Nanobody variants against a Chitinophagaceae cAMP-binding domain

The target is the cAMP-binding domain of a CRP or cAMP-dependent protein kinase regulatory subunit from Chitinophagaceae.

Target sequence: MVDYELLIASGAVVRTFAKGAFIVKEGSIAKFFFQVVSGEVKMVNTGENGQEFIQGIFTAGQSFAEPPMFLQMKYPASAVAITDCEVVVLEKSRFIELLRANFDVQLQLVETLSQRLYFKSVMAREISLYDAGHRIITLIDFLKERDGFLKEVLYPVTLTRQQIADLTGLRVETVIRAIRFLADKELVQKGRKIYR

Starting nanobody, numbered sequentially along the chain: QLQLVESGGGLVQAGGSMRLSCAASGTLSIHIMGWHRQAPGKQRELVARILENVANYDDSVKGRFTISRDNTKNTVYLQMNSLKVEDTAVYYCAARVSFYSRGDVDRTDYWGQGTQVTVSS

Modelled complex:
Amino acid sequence: MVDYELLIASGAVVRTFAKGAFIVKEGSIAKFFFQVVSGEVKMVNTGENGQEFIQGIFTAGQSFAEPPMFLQMKYPASAVAITDCEVVVLEKSRFIELLRANFDVQLQLVETLSQRLYFKSVMAREISLYDAGHRIITLIDFLKERDGFLKEVLYPVTLTRQQIADLTGLRVETVIRAIRFLADKELVQKGRKIYR
Amino acid sequence: QLQLVESGGGLVQAGGSMRLSCAASGTLSIHIMGWHRQAPGKQRELVARILENVANYDDSVKGRFTISRDNTKNTVYLQMNSLKVEDTAVYYCAARVSFYSRGDVDRTDYWGQGTQVTVSS
Repeated sequence: MVDYELLIASGAVVRTFAKGAFIVKEGSIAKFFFQVVSGEVKMVNTGENGQEFIQGIFTAGQSFAEPPMFLQMKYPASAVAITDCEVVVLEKSRFIELLRANFDVQLQLVETLSQRLYFKSVMAREISLYDAGHRIITLIDFLKERDGFLKEVLYPVTLTRQQIADLTGLRVETVIRAIRFLADKELVQKGRKIYR
Repeated sequence: QLQLVESGGGLVQAGGSMRLSCAASGTLSIHIMGWHRQAPGKQRELVARILENVANYDDSVKGRFTISRDNTKNTVYLQMNSLKVEDTAVYYCAARVSFYSRGDVDRTDYWGQGTQVTVSS
């Protein structure tokens, strides 16, 4: 997301986290910008009944947990290391100064947040109104268009079944069954590969 | 961080052929690779992109240009045949790193510094 050297020059520090360690805890006040340097981080929140919900998984080059930082709100989810991780951490006021000094970084951040918001809006409609097969096709068509492939080109779906489940709000078992159903209809299947 | 290095540009006569190469270095997994070009006084435009073994071409180069990719070396190639004066441009290598998480789709594009292709009549 943001250039590593620019973050360091702005006063960021690299923190190490062992597998399973909390990077931020749900309910604490958001004060920092985070970006993964190495390893994998999950955002997890716990429901009222103790169930866990993985909001996302983040790897090298990805930032996470920035919306509550900008809003000066509490983290609605915990960030937990899936593997041993290095994470660059920058205090909010220094990150704001970095943005003020670097318009290209501001534009990249605005675009990233806008893309996330737009996608969530599309999927909110899908979850509210449409079945599993429709959601999967909408996701794939959205990605195909965003990747700049023409309608007539068979687009290889590189998402795993689990990634499709995570992006559509479906269980992975539901995704597997829905893809099997769609394979003779809206999808082309060649072995384990699917195309649209 | 990802770095892209183009090679293979230069001067060629109309009707000729040229092959561009672009090597990506870094630790990031690259989803899509491709080529864009910018002619003098014009905006940068797509030439071709490739995802796995599936290519997408601008209409102006279909049948003349071929994009290919060696995923083991993170290298993309553009074979340009039957070159025309209007193909004269700076050609930029592009790589897209895509990240997918629950409820989020993130993408970052990386660009090379460009290589000049000049087609003389």

All structures and outcomes below are computed predictions rather than measurements, and real binding may differ.

Round 1 mutates Arg107 to Tyr in the binder's CDR3, and predicted affinity increases greatly. The arginine forms a salt bridge with target Asp147 and a hydrogen bond to the backbone of target Arg146, but lies close to that residue's positive charge. Tyrosine still rests against Arg146 and hydrogen bonds to target Glu111. Relief of charge repulsion probably outweighs the lost salt bridge. This variant becomes the parent, the design on which further mutations are made.

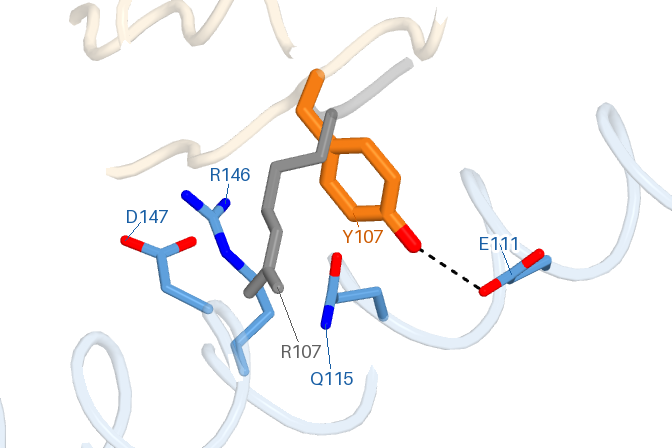
Arg107 to Tyr, with the old side chain gray, the new one orange, and target Glu111, Gln115, Arg146 and Asp147 blue. Throughout, dashed lines are the polar contacts of just the one model drawn; the text counts only contacts that most of the models share.

Round 2 combines His31 to Tyr in CDR1 with Phe99 to Arg and Tyr107 to Gln in CDR3, and computed binding goes down sharply. In the parent, His31 contacts target Thr158, Phe99 meets target Gln62, and Tyr107 lies against target Arg146. The variant cannot be placed reliably on the target, so its contacts are unknown and no single mutation can be blamed.

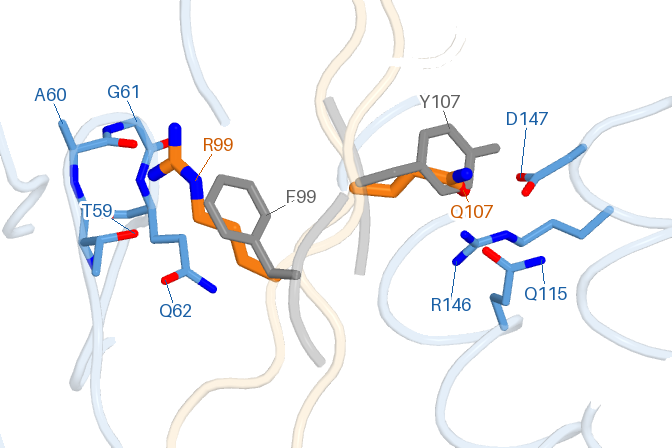
Tyr107 to Gln and Phe99 to Arg, laid onto the parent's pose, with target Gln62, Gln115 and Arg146.

In round 3, Asn53 to Glu in CDR2 accompanies Tyr100 to Ile and Asp106 to Thr in CDR3, and the modelled interaction gets stronger. Where Asn53 has no steady partner, glutamate forms a salt bridge with target Lys193 and a hydrogen bond to Tyr195. Ile100 gives up a hydrogen bond to target Arg146 but keeps hydrophobic contact with Leu159 and Leu167. Thr106 trades a salt bridge with target Arg116 for packing against it and Gln115. The gain belongs to the set, and all three mutations enter the parent.

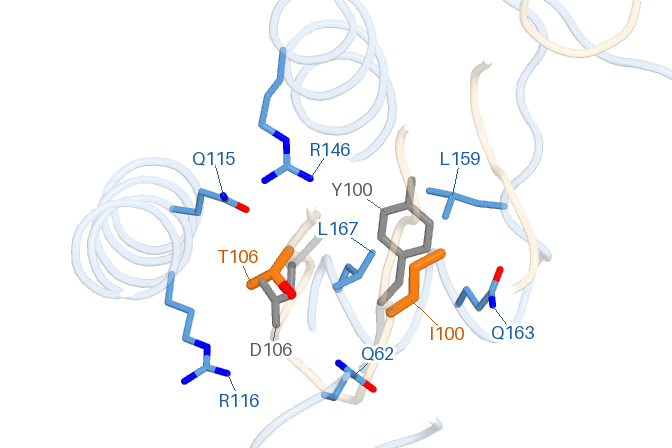
Tyr100 to Ile and Asp106 to Thr, with target Gln115, Arg116, Leu159, Gln163 and Leu167.

Round 4 changes Ser101 to Trp in CDR3, which is predicted to weaken binding. Serine fits against target Gly56 and Ile57, whereas tryptophan lies against Asn45, Phe53 and Gln55. The neighbouring binder Arg102 loses its salt bridge with target Asp166, suggesting that the bulky ring displaces this part of the loop. Ser101 stays.

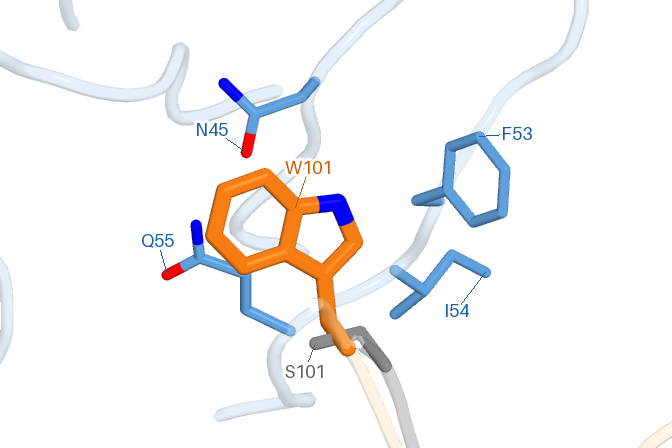
Ser101 to Trp, with the parent laid onto the new pose, beside target Asn45, Phe53 and Gln55.

With Leu51 to Trp and Glu52 to Gln in CDR2 and Arg96 to Asn in CDR3, the round 5 variant is predicted to bind far more weakly. In the parent, Leu51 sits against target Phe149, Tyr155 and Pro156, while Glu52 and Arg96 pair with target Lys193 and Asp147, respectively. Crowding and lost charge pairs are plausible causes, but there is no dependable model of the complex to check them against.

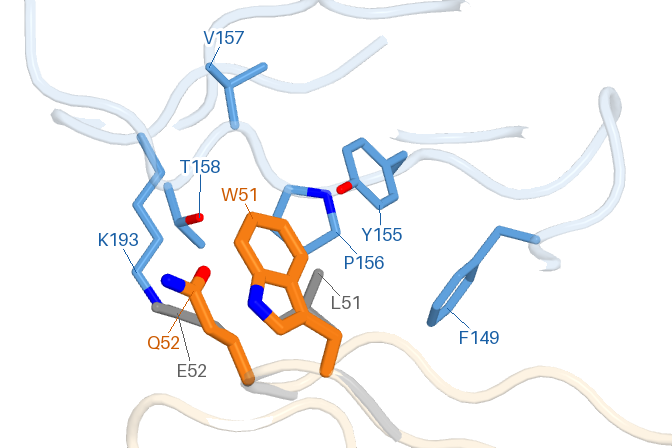
Leu51 to Trp and Glu52 to Gln, laid onto the parent's pose, with target Phe149, Tyr155, Pro156 and Lys193.

Round 6 tests Tyr107 to His in CDR3, and predicted affinity is essentially unchanged. Histidine keeps the packing against target Gln115 and Arg146, and adds hydrogen bonds to both in place of the one to Glu111. Either ring appears to suit the site, and the Glu111 bond seems replaceable. The parent keeps tyrosine.

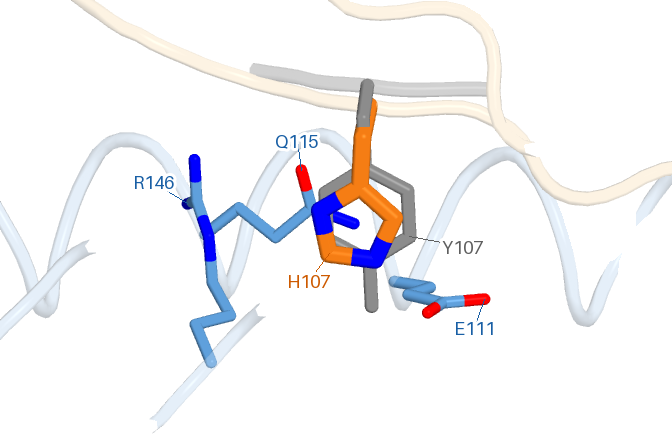
Tyr107 to His, with target Glu111, Gln115 and Arg146.

Round 7 introduces Arg49 to Tyr and Asn56 to Val in CDR2 with Arg96 to Glu in CDR3, and the modelled interaction gets much weaker. All three parent residues hydrogen bond to the target backbone between Arg146 and Leu150. Valine's side chain cannot do so, and Glu96 would face the like charge of target Asp147. These remain inferences, since the variant's placement is uncertain.

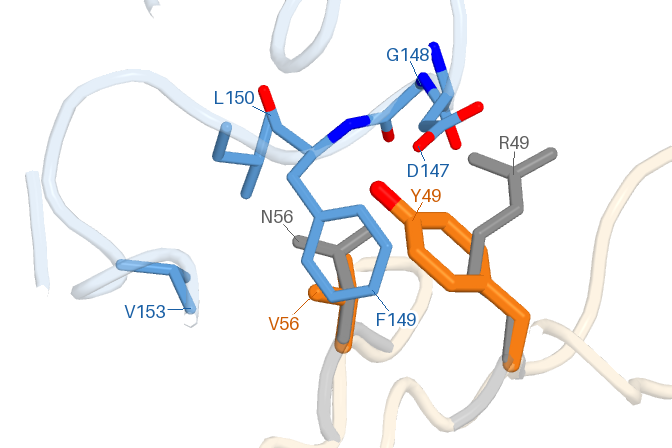
Arg49 to Tyr and Asn56 to Val, laid onto the parent's pose, with target Asp147, Gly148, Phe149 and Leu150.

In round 8, Asn56 to Arg is made alone in CDR2, and computed binding goes down. Asparagine hydrogen bonds to the backbone of target Gly148 and Leu150. Arginine keeps only the Gly148 bond, and binder Arg49 loses its own hold on that glycine. The shorter amide probably fits this target loop better, and it is retained.

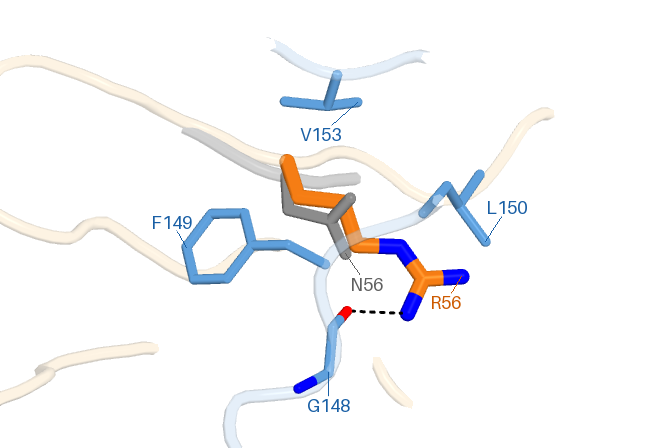
Asn56 to Arg, with target Gly148, Phe149, Leu150 and Val153.

Round 9 joins Leu51 to Phe and Asn56 to Thr in CDR2 with Phe99 to Ser in CDR3, and predicted affinity decreases steeply. The parent's Leu51 and Asn56 both touch target Phe149, and Phe99 lies against target Gly61 and Gln62. The fit around Phe149 may be disturbed, but no reliable arrangement of the complex emerges to explain the loss.

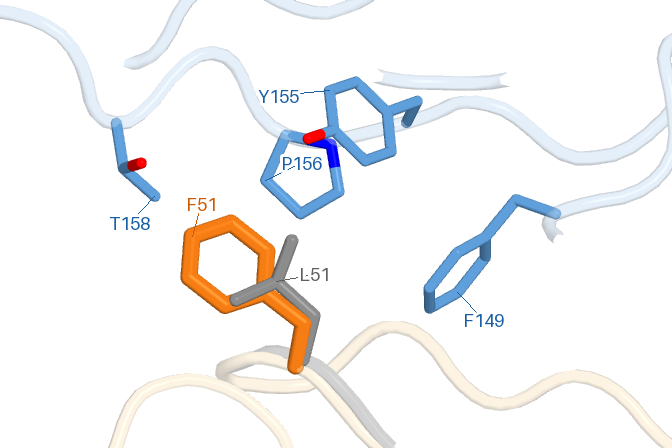
Leu51 to Phe, laid onto the parent's pose, with target Phe149, Tyr155, Pro156 and Thr158.

Round 10 mutates Ile32 to Leu in CDR1, with Arg96 to Asn and Asp104 to Ser in CDR3, and is predicted to weaken binding greatly. Leu32 keeps contact with target Asp147 and adds Phe149. Asn96 and Ser104 only graze the target, and their predecessors' salt bridges to Asp147 and Arg116 disappear. Losing these charge pairs is a likely cause, although neither change is tested alone.

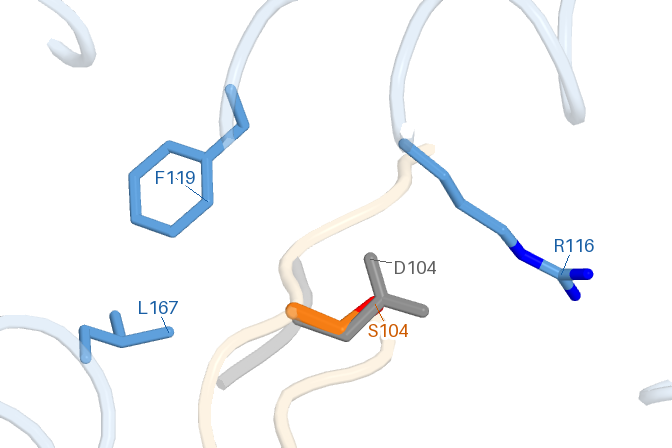
Asp104 to Ser, with target Arg116, Phe119 and Leu167.

Round 11 changes Ser98 to Asn, Phe99 to Asn and Thr108 to Ile, all in CDR3, and the variant is predicted to bind more tightly. Asn98 reaches target Arg146 with a hydrogen bond that the shorter serine lacks. Asn99 still contacts target Gln62, so a ring seems unnecessary there. Ile108 settles against target Gln108, which threonine only brushes. The contributions cannot be separated, and all three are carried forward.

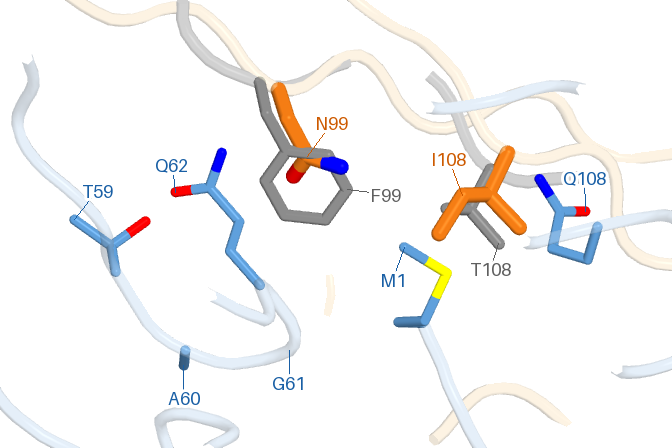
Phe99 to Asn and Thr108 to Ile, with target Met1, Gly61, Gln62 and Gln108.

In round 12, the mutation is Ile100 to Ser in CDR3, and the modelled interaction gets weaker. Isoleucine lies against target Leu159 and Gln163, while serine instead contacts Phe58 and hydrogen bonds to the Ile57 backbone. Binder Asp104 also loses its salt bridge with target Lys120. The new polar contact apparently does not make up for the lost packing, and Ile100 stays.

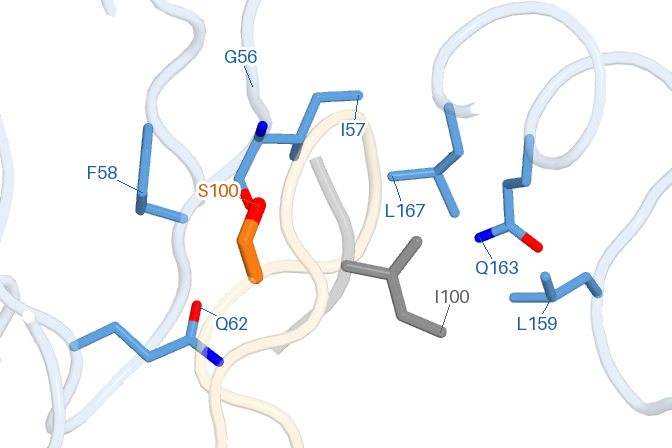
Ile100 to Ser, with target Ile57, Phe58, Leu159 and Gln163.

Round 13 takes Glu53 to Thr in CDR2, and computed binding stays about level. Threonine has no lasting target contact, so the salt bridge with Lys193 and the hydrogen bond to Tyr195 go at little cost. Binder Glu52 also pairs with Lys193, which may make a second acid redundant. The parent is unchanged.

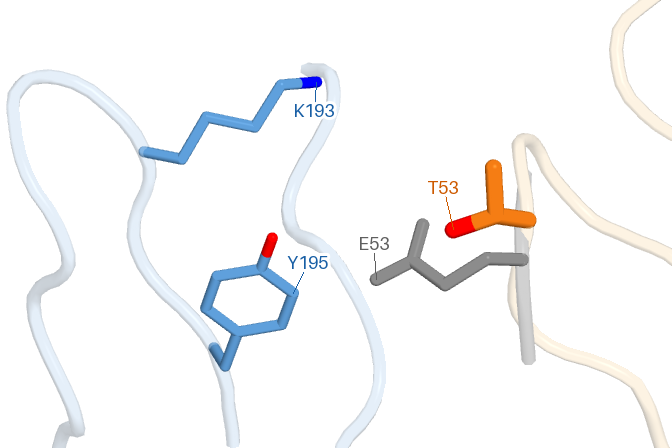
Glu53 to Thr, with target Lys193 and Tyr195.

Round 14 combines Glu52 to Gly in CDR2 with Tyr107 to Phe and Asp109 to Phe in CDR3, and predicted affinity decreases. Phe107 preserves tyrosine's contacts with target Gln115 and Arg146, and position 109 has no steady partner in either form. Gly52 loses target Thr158 and the salt bridge with Lys193, making it the likeliest cause, though an unproven one. None of the three is kept.

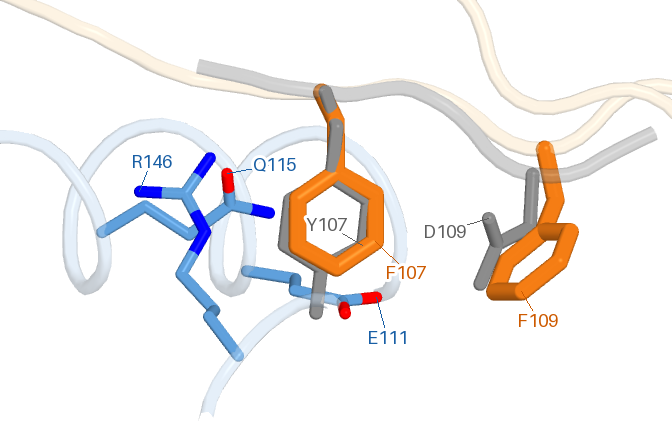
Tyr107 to Phe and Asp109 to Phe, with target Glu111, Gln115 and Arg146.

Round 15 mutates Ala55 to Asp in CDR2, leaving the modelled interaction about as strong as before. Alanine only skims target Phe149 and Val153, and aspartate only Val153. The position appears too peripheral for the added charge to matter, and the parent keeps alanine.

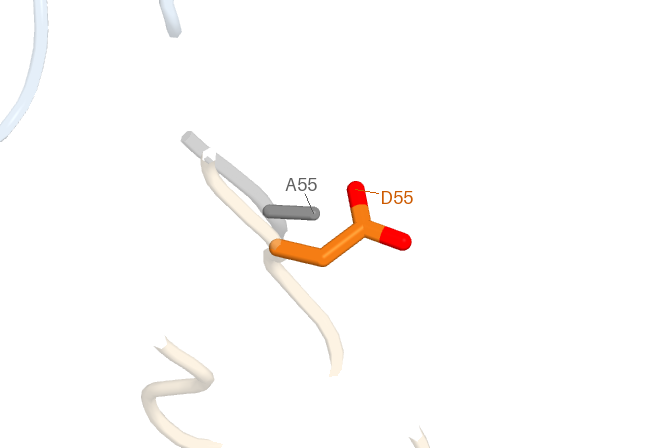
Ala55 to Asp, with no target residue close enough to be drawn.

In round 16, Glu53 to Ser in CDR2 makes no appreciable difference to predicted affinity. Like threonine, serine gives up the contacts with target Lys193 and Tyr195, supporting the view that they add little from this position. Glu53 remains in the parent.

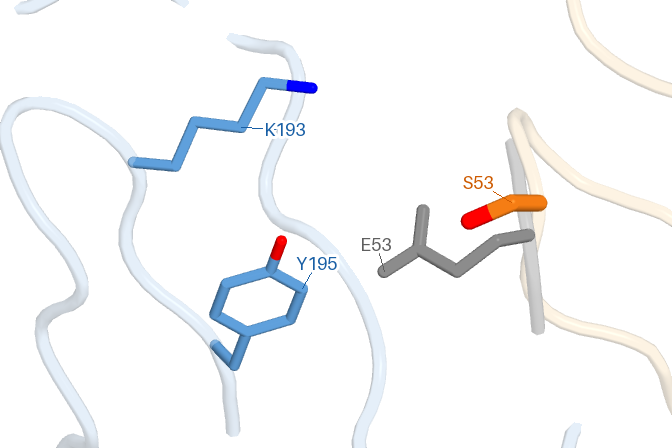
Glu53 to Ser, with target Lys193 and Tyr195.

Round 17 introduces His31 to Gln in CDR1, Leu51 to Tyr in CDR2 and Ile100 to His in CDR3, and computed binding goes down. Gln31 loses histidine's hydrogen bond to target Asp147, and His100 leaves target Leu159 and scarcely reaches Gln163. Tyr51 keeps leucine's partners and hydrogen bonds to target Thr158, but the adjacent Glu52 loses its salt bridge with target Lys193. Any of these losses could contribute, and the parent stands.

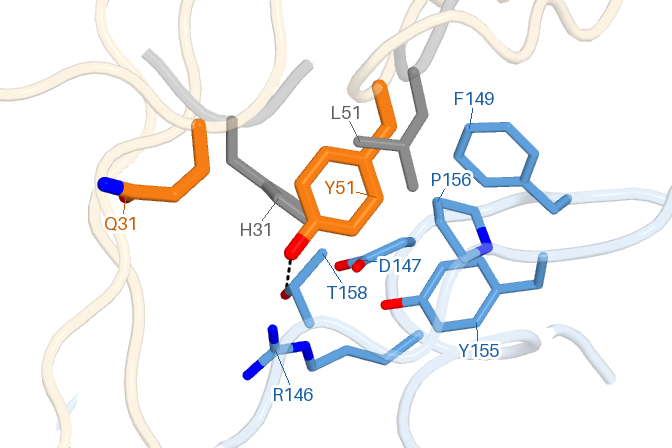
Leu51 to Tyr and His31 to Gln, with target Asp147, Phe149, Tyr155, Pro156 and Thr158.

The best design overall is the round 11 variant, carrying Asn53 to Glu, Ser98 to Asn, Phe99 to Asn, Tyr100 to Ile, Asp106 to Thr, Arg107 to Tyr and Thr108 to Ile. It is predicted to bind far more tightly than the starting nanobody, with moderate confidence in the modelled interface.

Final sequence: QLQLVESGGGLVQAGGSMRLSCAASGTLSIHIMGWHRQAPGKQRELVARILEEVANYDDSVKGRFTISRDNTKNTVYLQMNSLKVEDTAVYYCAARVNNISRGDVTYIDYWGQGTQVTVSS

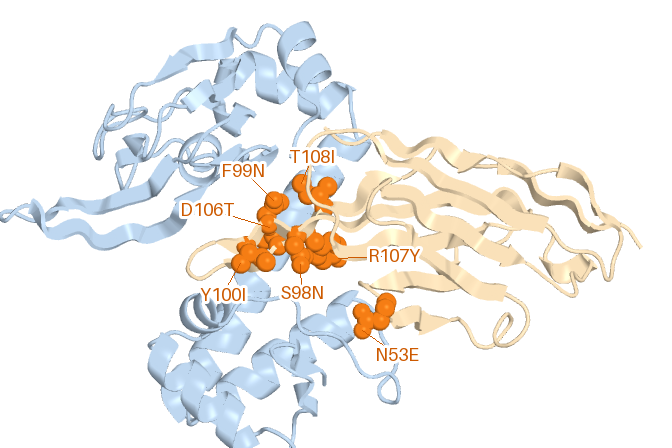
The final complex, with the target pale blue, the binder pale orange and side chains that differ from the start as orange spheres.

The predictions favor a binder built around target Arg146, Asp147 and the loop that follows. Beside Arg146, they prefer an uncharged ring such as tyrosine or histidine to arginine at binder position 107. Along the loop backbone they favor a short amide at 56, and against target Leu159 a hydrophobic side chain at 100. Evidence from combined mutations, which is less certain, supports keeping Arg49 for backbone hydrogen bonding, Leu51 against target Phe149, Tyr155 and Pro156, and the charges of Arg96, Glu52 and Asp104 opposite target Asp147, Lys193 and Arg116 or Lys120, respectively. Binder positions 53 and 55 tolerate the changes tried. The predictions disfavor a bulky ring at 101, a long cation at 56, a small polar residue at 100, and the removal of several salt bridges at once.